The target is an archaeal PRC-barrel domain-containing protein, possibly a single domain of it.

Target sequence: MLEEASELMGLQVYTSAGIYLGNVTNLVIDIDKKKVEGLFINETNPLLVEESKAVSVPFRWIQSIGDIIILRYFPKRVSSKKPAAKI

Starting nanobody (VHH), numbered sequentially along the chain: EVQLVESGGGVVQPGGSLRLSCAASGSIIGIEAMAWYRQAPGKQRELVALIASNGRSASADSVKGRFTISRVNAKDTVYLQMNSLRPEDTALYYCYMATRQGRRTDMYWGQGTLVTVSS

A model of the two together, with the target as the first chain:
Amino acid sequence: MLEEASELMGLQVYTSAGIYLGNVTNLVIDIDKKKVEGLFINETNPLLVEESKAVSVPFRWIQSIGDIIILRYFPKRVSSKKPAAKI
Amino acid sequence: EVQLVESGGGVVQPGGSLRLSCAASGSIIGIEAMAWYRQAPGKQRELVALIASNGRSASADSVKGRFTISRVNAKDTVYLQMNSLRPEDTALYYCYMATRQGRRTDMYWGQGTLVTVSS
Repeated sequence: MLEEASELMGLQVYTSAGIYLGNVTNLVIDIDKKKVEGLFINETNPLLVEESKAVSVPFRWIQSIGDIIILRYFPKRVSSKKPAAKI
Repeated sequence: EVQLVESGGGVVQPGGSLRLSCAASGSIIGIEAMAWYRQAPGKQRELVALIASNGRSASADSVKGRFTISRVNAKDTVYLQMNSLRPEDTALYYCYMATRQGRRTDMYWGQGTLVTVSS
């Protein structure tokens, strides 16, 4: 389970519209449940996230995982005024 | 000015195979991803597979292991190899392309090609 989650590291993440978001740089893991809670992306596409700020993407937003990750949902534009890692 | 033209759809028996092709034409700059979507009658359009500009791809769980998206080097053509077809794969299959040029992102759709899986 956690060993398989490490295979997500470094994968490119795309929105459902085929727009590149960034690469997975870390994982958010619920150790008690031994499952991935989210993806952490340190440098994001400035078209999607202001100032290329880091984001946390909840695992439930993932539509498909292969050689890349495809999200079913991502906000059209994430503001930098109150930067927050979203889960 | 960009046009996507699908081909390869048809009628096939369960367990059969088809290969869909999508040719892109026009002034195409900055391809970010190409994909196949499908829509069965009365259902929402759903992603089947997506291939990024670097050639890496992912497929929907429902088709994983049976369908393969591919793109021939430096061509504006994408393929969907569909194996082990099932009746639930019956749908109108759409080619999709996302492009990015500077701050502009554009999305293009084909008209679709029908795939019918029936005995």

All structures here are models, and every effect on binding is a prediction drawn from them rather than a measurement.

## A33→G and L50→F

The first variant combines A33→G in CDR1 with L50→F in CDR2 and is predicted to weaken binding sharply. In the starting design, A33 rests against target G18 and L50 against target I70. The variant has no reliable docking position. Glycine removes a methyl group and phenylalanine adds a rigid ring, so either could spoil the fit. The starting design remains the current lead.

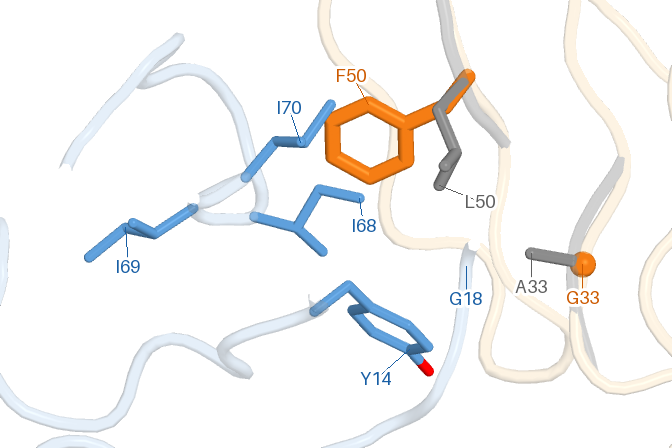
A33→G and L50→F overlaid on the earlier pose near target Y14, G18 and I70, with old side chains gray, new ones orange and target residues blue. In every panel, a dashed line is a polar contact in that particular model; only those that persist from model to model count as bonds in the text.

## N54→Y and R103→A

Pairing N54→Y in CDR2 with R103→A in CDR3 leaves predicted binding about the same, so the lead stays. N54 hydrogen-bonds to target Q12, whereas tyrosine finds no lasting partner. R103 lies against target L47, which alanine only grazes. Both contacts may be dispensable, though the mutations could also offset each other.

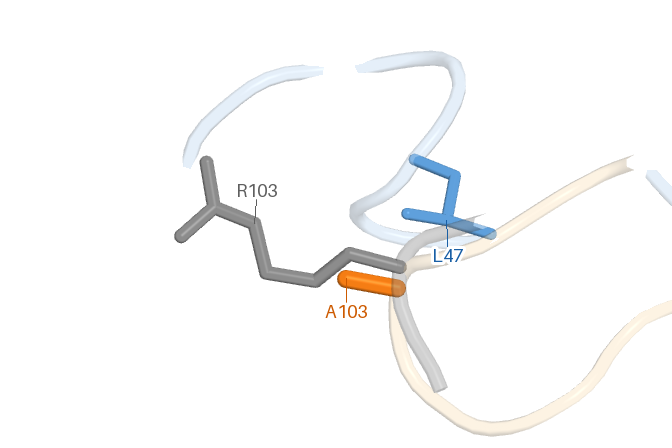
R103→A beside target L47.

## A58→I

A58→I in CDR2 is computed to be strongly unfavorable. The alanine nestles against target I68 and I70, while the isoleucine variant cannot be placed with confidence. More hydrophobic surface might seem a good match for two isoleucines, but there is probably too little room for a branched side chain.

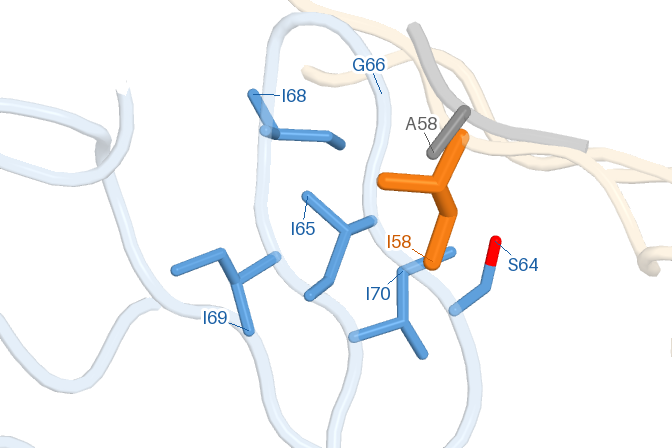
A58→I overlaid on the earlier pose, near target I68 and I70.

## G102→S and M107→I

With G102→S and M107→I in CDR3, the nanobody is much less likely to bind, by the model. G102 only brushes target L47, as M107 does target A17, yet the variant loses any well-defined pose. Such faint contacts do not explain the result. A change in loop shape is one possibility.

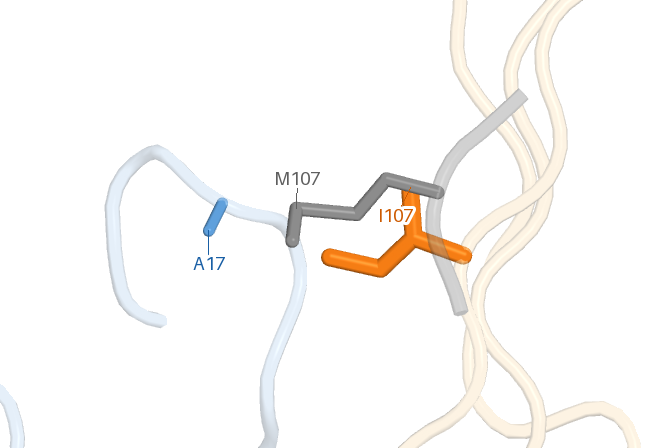
M107→I beside target A17.

## L50→V and N54→R

Together, L50→V and N54→R in CDR2 are predicted to destabilize the complex severely. The lead uses L50 to touch target I70 and N54 to hydrogen-bond with target Q12, and no dependable arrangement emerges for the variant. Valine has less reach than leucine, while arginine brings length and positive charge. Their effects cannot be separated.

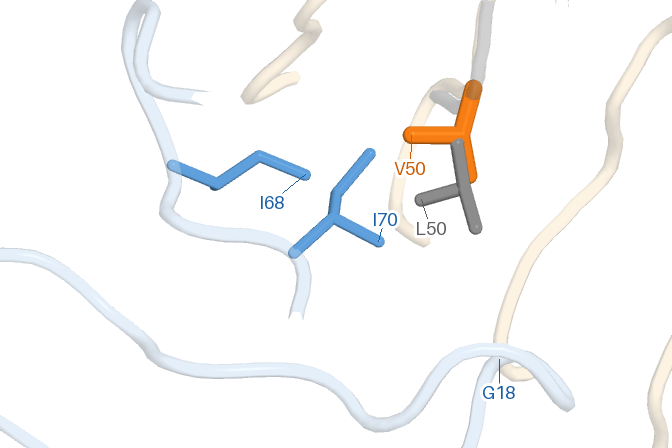
L50→V overlaid on the earlier pose, near target G18, I68 and I70.

## A33→T and S59→R

A33→T in CDR1 and S59→R in CDR2 are computed to be roughly neutral as a pair, and neither is kept. Threonine retains alanine's contact with target G18, hydrogen-bonds to that residue's backbone and also reaches target Y14. R59 preserves the backbone hydrogen bond from S59 to target S64. However, the nanobody's E32 loses its contact with target I19 and its bond to the backbone of target Y20. Gains and losses may cancel.

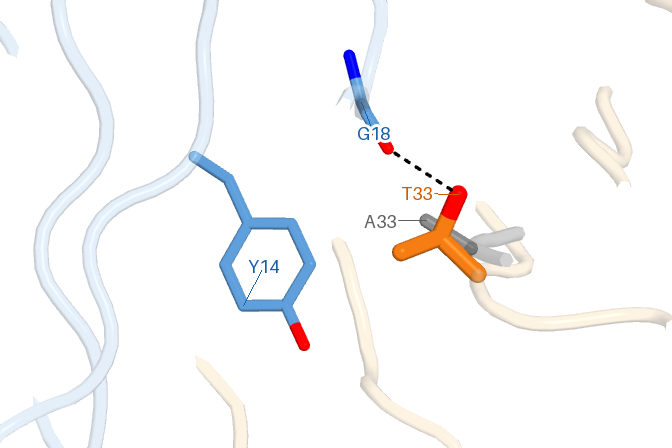
A33→T beside target Y14 and G18.

## A33→V

On its own, A33→V is predicted to weaken binding. Like threonine, valine touches target Y14 as well as G18, and again the nanobody's E32 comes away from target I19 and Y20. R100 in CDR3 also loses target L47. A branched side chain here seems to displace other contacts, and valine has no hydroxyl to offer a hydrogen bond in return.

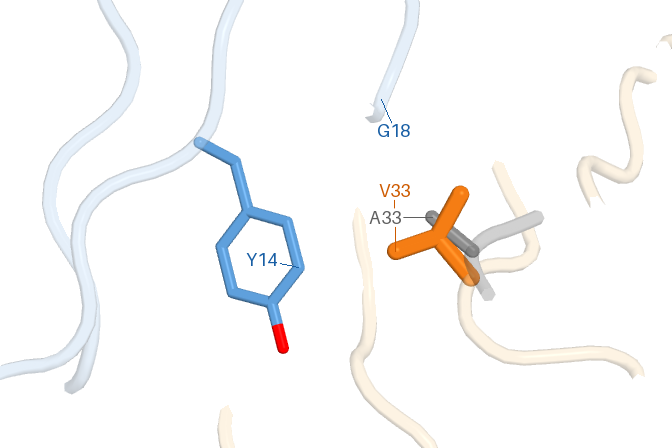
A33→V beside target Y14 and G18.

## A52→L

The A52→L variant, altered in CDR2, is far less likely to bind, by the model. Alanine sits against target Y14, but with leucine the nanobody has no convincing placement. The aromatic ring probably lies close enough that a methyl group already fills the gap.

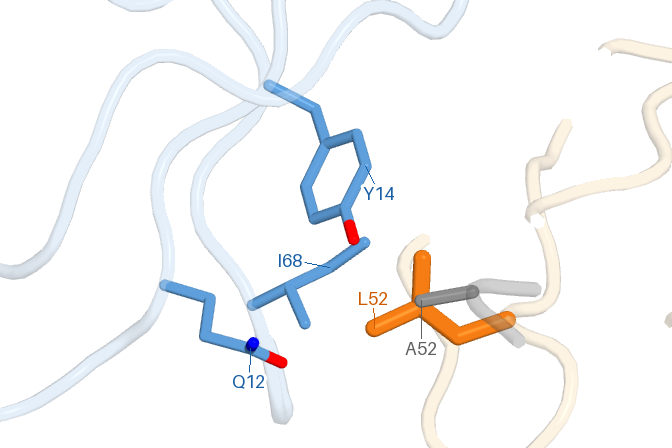
A52→L near target Q12, Y14 and I68.

## S57→M

S57→M in CDR2 is predicted to destabilize the complex greatly. S57 forms a backbone-to-backbone hydrogen bond with target D67. Methionine has the same backbone groups, yet its variant fails to settle on the target. The longer side chain may prevent the two backbones from meeting.

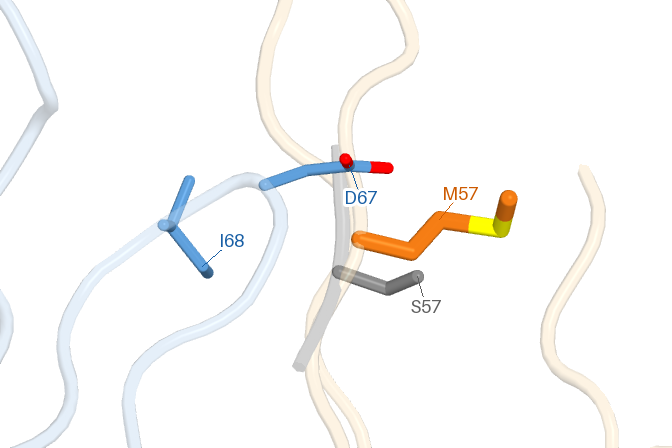
S57→M near target D67 and I68.

## A52→S and Y96→P

Combining A52→S with Y96→P, at the base of CDR3, is computed to be highly unfavorable. In the lead, A52 touches target Y14, while Y96 leans on target A17 and hydrogen-bonds to its backbone. The variant's pose is unresolved. Proline removes the ring and hydroxyl and can distort the backbone, making it a plausible cause, but the more polar serine may contribute.

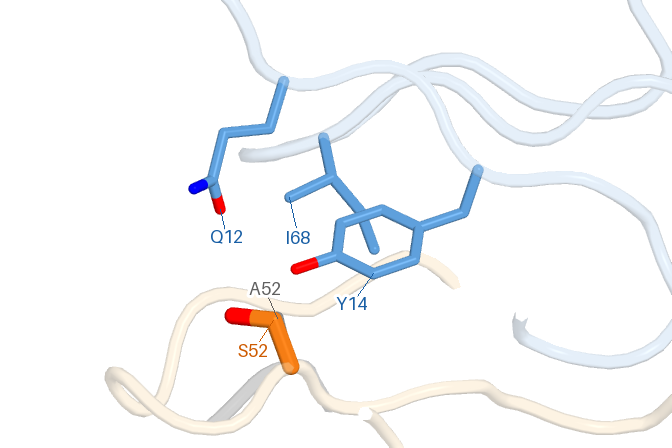
A52→S near target Q12, Y14 and I68.

## L50→I and G102→L

A variant carrying L50→I and G102→L is predicted to bind much more weakly. The lead has L50 against target I70 and G102 just grazing target L47, while the variant has no trustworthy pose. Isoleucine branches nearer the backbone than leucine does, and replacing glycine restricts a loop's flexibility. Both positions have figured in earlier poor predictions, but never alone, so the cause stays open.

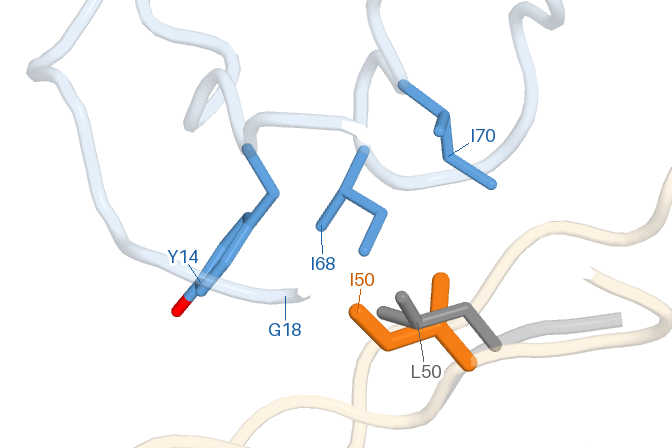
L50→I near target Y14, G18, I68 and I70.

## A52→Y and R56→K

Two CDR2 mutations, A52→Y and R56→K, make the nanobody far less likely to bind, by the model. A52 and R56 contact target Y14 and D67 respectively, and the variant cannot be docked reliably. Lysine keeps a positive charge to complement the aspartate. Tyrosine is the more drastic change, and crowding would fit the result for A52→L.

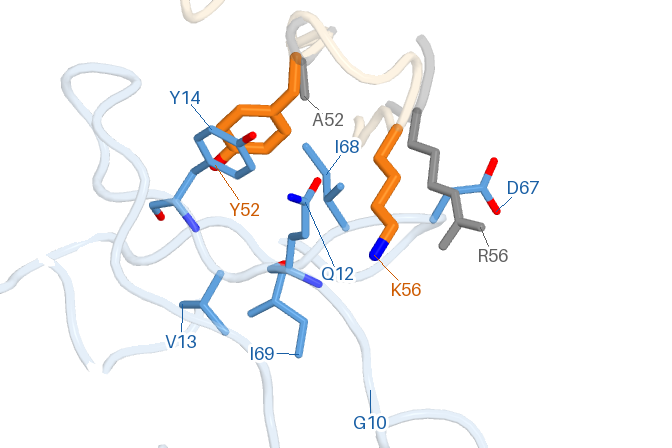
A52→Y and R56→K overlaid on the earlier pose, near target Q12, Y14 and D67.

## S57→G

S57→G makes little difference to predicted binding and is not adopted. Glycine maintains the backbone hydrogen bond with target D67, although the nanobody's neighboring A58 loses touch with target I68. The serine hydroxyl appears unnecessary, which suggests that this position works mainly through its backbone.

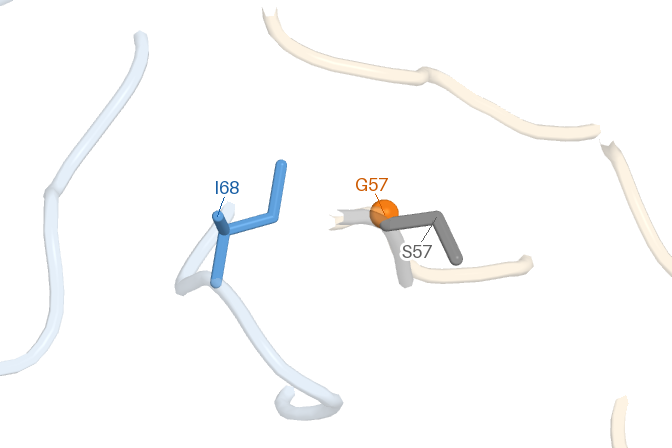
S57→G near target I68.

## E32→I

In CDR1, E32→I is predicted to weaken binding drastically. Glutamate lies along target I19 and hydrogen-bonds to the backbone of target Y20, whereas the isoleucine variant finds no clear pose. Isoleucine could suit I19 chemically, but its side chain cannot accept a hydrogen bond, and its branching may fit poorly.

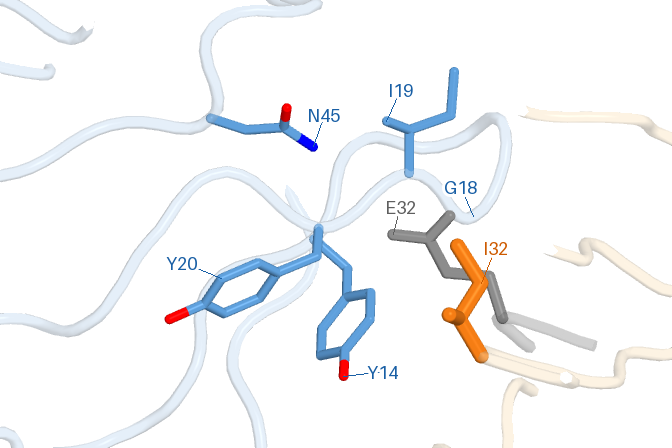
E32→I near target G18, I19 and Y20.

## S57→T

The conservative swap S57→T is computed to be very unfavorable. With serine, the backbone pairs with target D67; with threonine, the model cannot position the nanobody confidently. Since glycine is tolerated and methionine is not, the likely limit is size, with even one extra methyl group too much.

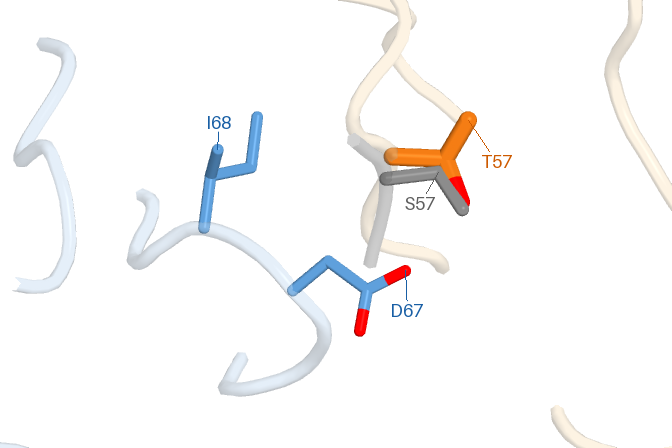
S57→T near target D67 and I68.

## A52→Y and R56→F

A52→Y, this time with R56→F, is predicted to destabilize the complex heavily. Two bulky rings replace the alanine against target Y14 and the arginine against target D67, and no credible pose results. Phenylalanine also gives up the charge that complements the aspartate. Because both R56 variants include A52→Y, they reveal little about position 56 itself.

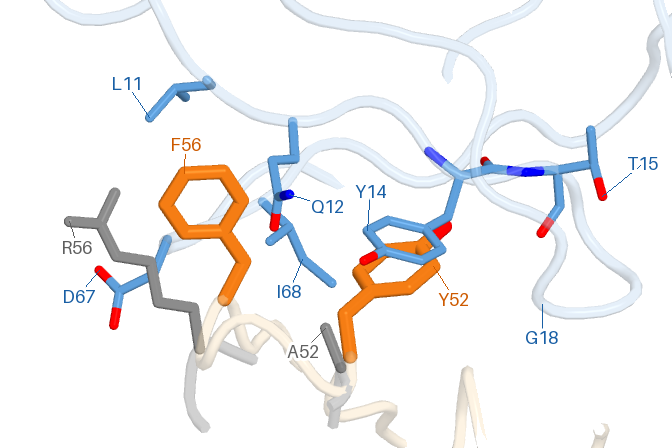
A52→Y and R56→F overlaid on the earlier pose, near target Q12, Y14 and D67.

## N54→D

N54→D is predicted to strengthen binding, and this variant becomes the current lead. Aspartate keeps asparagine's hydrogen bond to target Q12, while the nanobody's E32 loses its contact with target I19. A carboxylate of nearly the same shape may accept a stronger hydrogen bond from the glutamine amide, though the contacts alone do not explain the gain.

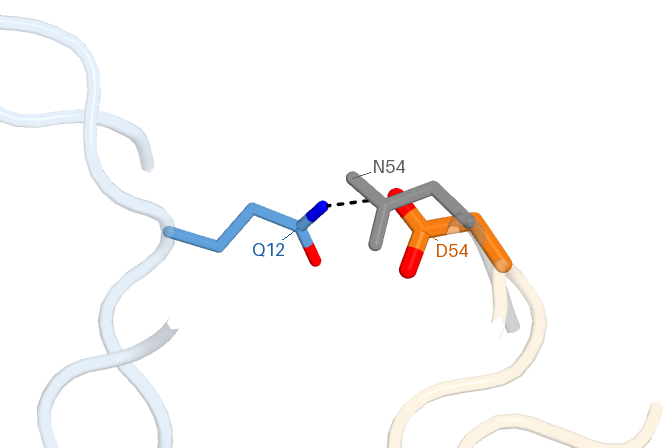
N54→D beside target Q12.

## E32→R

Added to the new lead, E32→R leaves the nanobody much less likely to bind, by the model. E32 still hydrogen-bonds to the backbone of target Y20 in the lead, but the arginine variant has no settled placement. Arginine reverses the charge, and its side chain donates hydrogen bonds rather than accepting them. As with isoleucine, losing the carboxylate may be the problem, although the A33→T, S59→R variant gives up this bond at no net predicted cost.

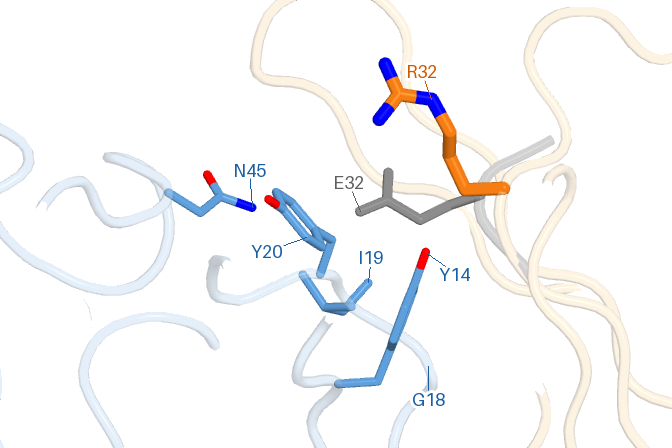
E32→R overlaid on the earlier pose, near target G18, I19 and Y20.

## S59→A and A98→V

S59→A in CDR2 and A98→V in CDR3 are together predicted to stabilize the complex, and both join N54→D in the lead. By now S59 only skims target S64, and alanine does the same. Valine keeps the contact that A98 makes with target G18. It may cover more of the backbone that glycine leaves exposed, but neither mutation is tested alone, so the credit belongs to the pair.

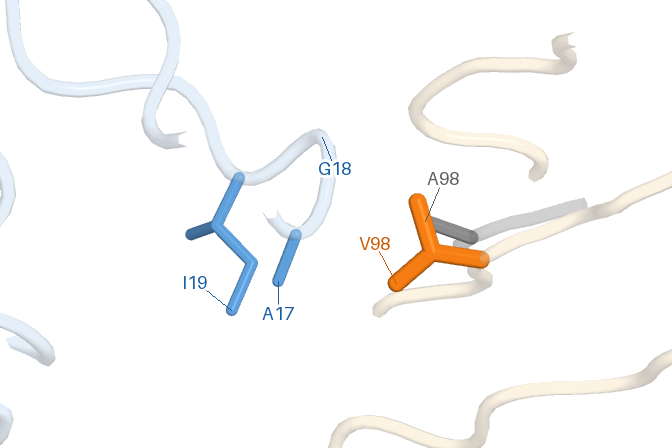
A98→V near target A17, G18 and I19.

## What this target wants

The best design overall carries N54→D, S59→A and A98→V. It is far more likely to bind than the starting nanobody, by the model, although confidence in its interface is only moderate.

Final sequence: EVQLVESGGGVVQPGGSLRLSCAASGSIIGIEAMAWYRQAPGKQRELVALIASDGRSAAADSVKGRFTISRVNAKDTVYLQMNSLRPEDTALYYCYMVTRQGRRTDMYWGQGTLVTVSS

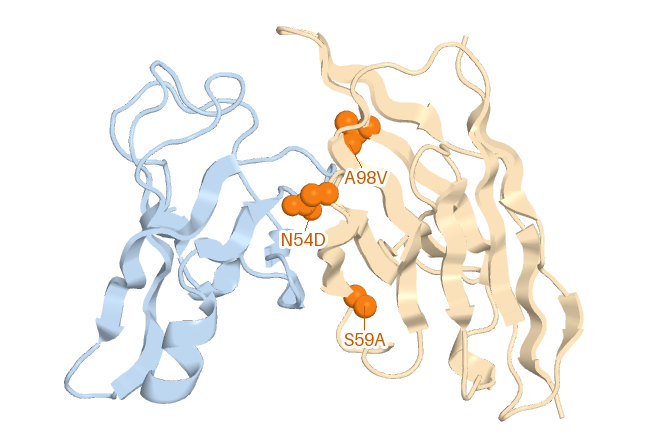
The final complex, with the target pale blue, the nanobody pale orange and the side chains that differ from the start shown as orange spheres.

Along the target loop from S16 to Y20, the predictions favor hydrogen bonds to the backbone and compact side chains around G18. The nanobody's Y37, Y96 and E32 bond to target S16, A17 and Y20 respectively, while its A33 and V98 cover target G18. Glutamate is preferred at 32 over isoleucine or arginine, and alanine at 33 over valine.

In CDR2, the predictions favor small residues: alanine at 52 against target Y14, serine or glycine at 57 for backbone pairing with target D67, and alanine at 58 against target I68 and I70. Aspartate is the best residue tried at 54, facing target Q12. Leucine is the cautious choice at 50, although its replacements all come with second mutations and its contact with target I70 is absent from the final model.

The remaining contacts are not tested individually. The nanobody's R56 meets target D67, its framework L47 touches target Q63 and I70, and its K64 bonds to the backbone of target I65. In CDR3, R100 and R103 lie against the target's own L47.

Above all, the predictions favor avoiding extra bulk at nanobody positions 52, 57 and 58 and keeping the acid at 32. The computed gains come from modest changes that preserve existing contacts.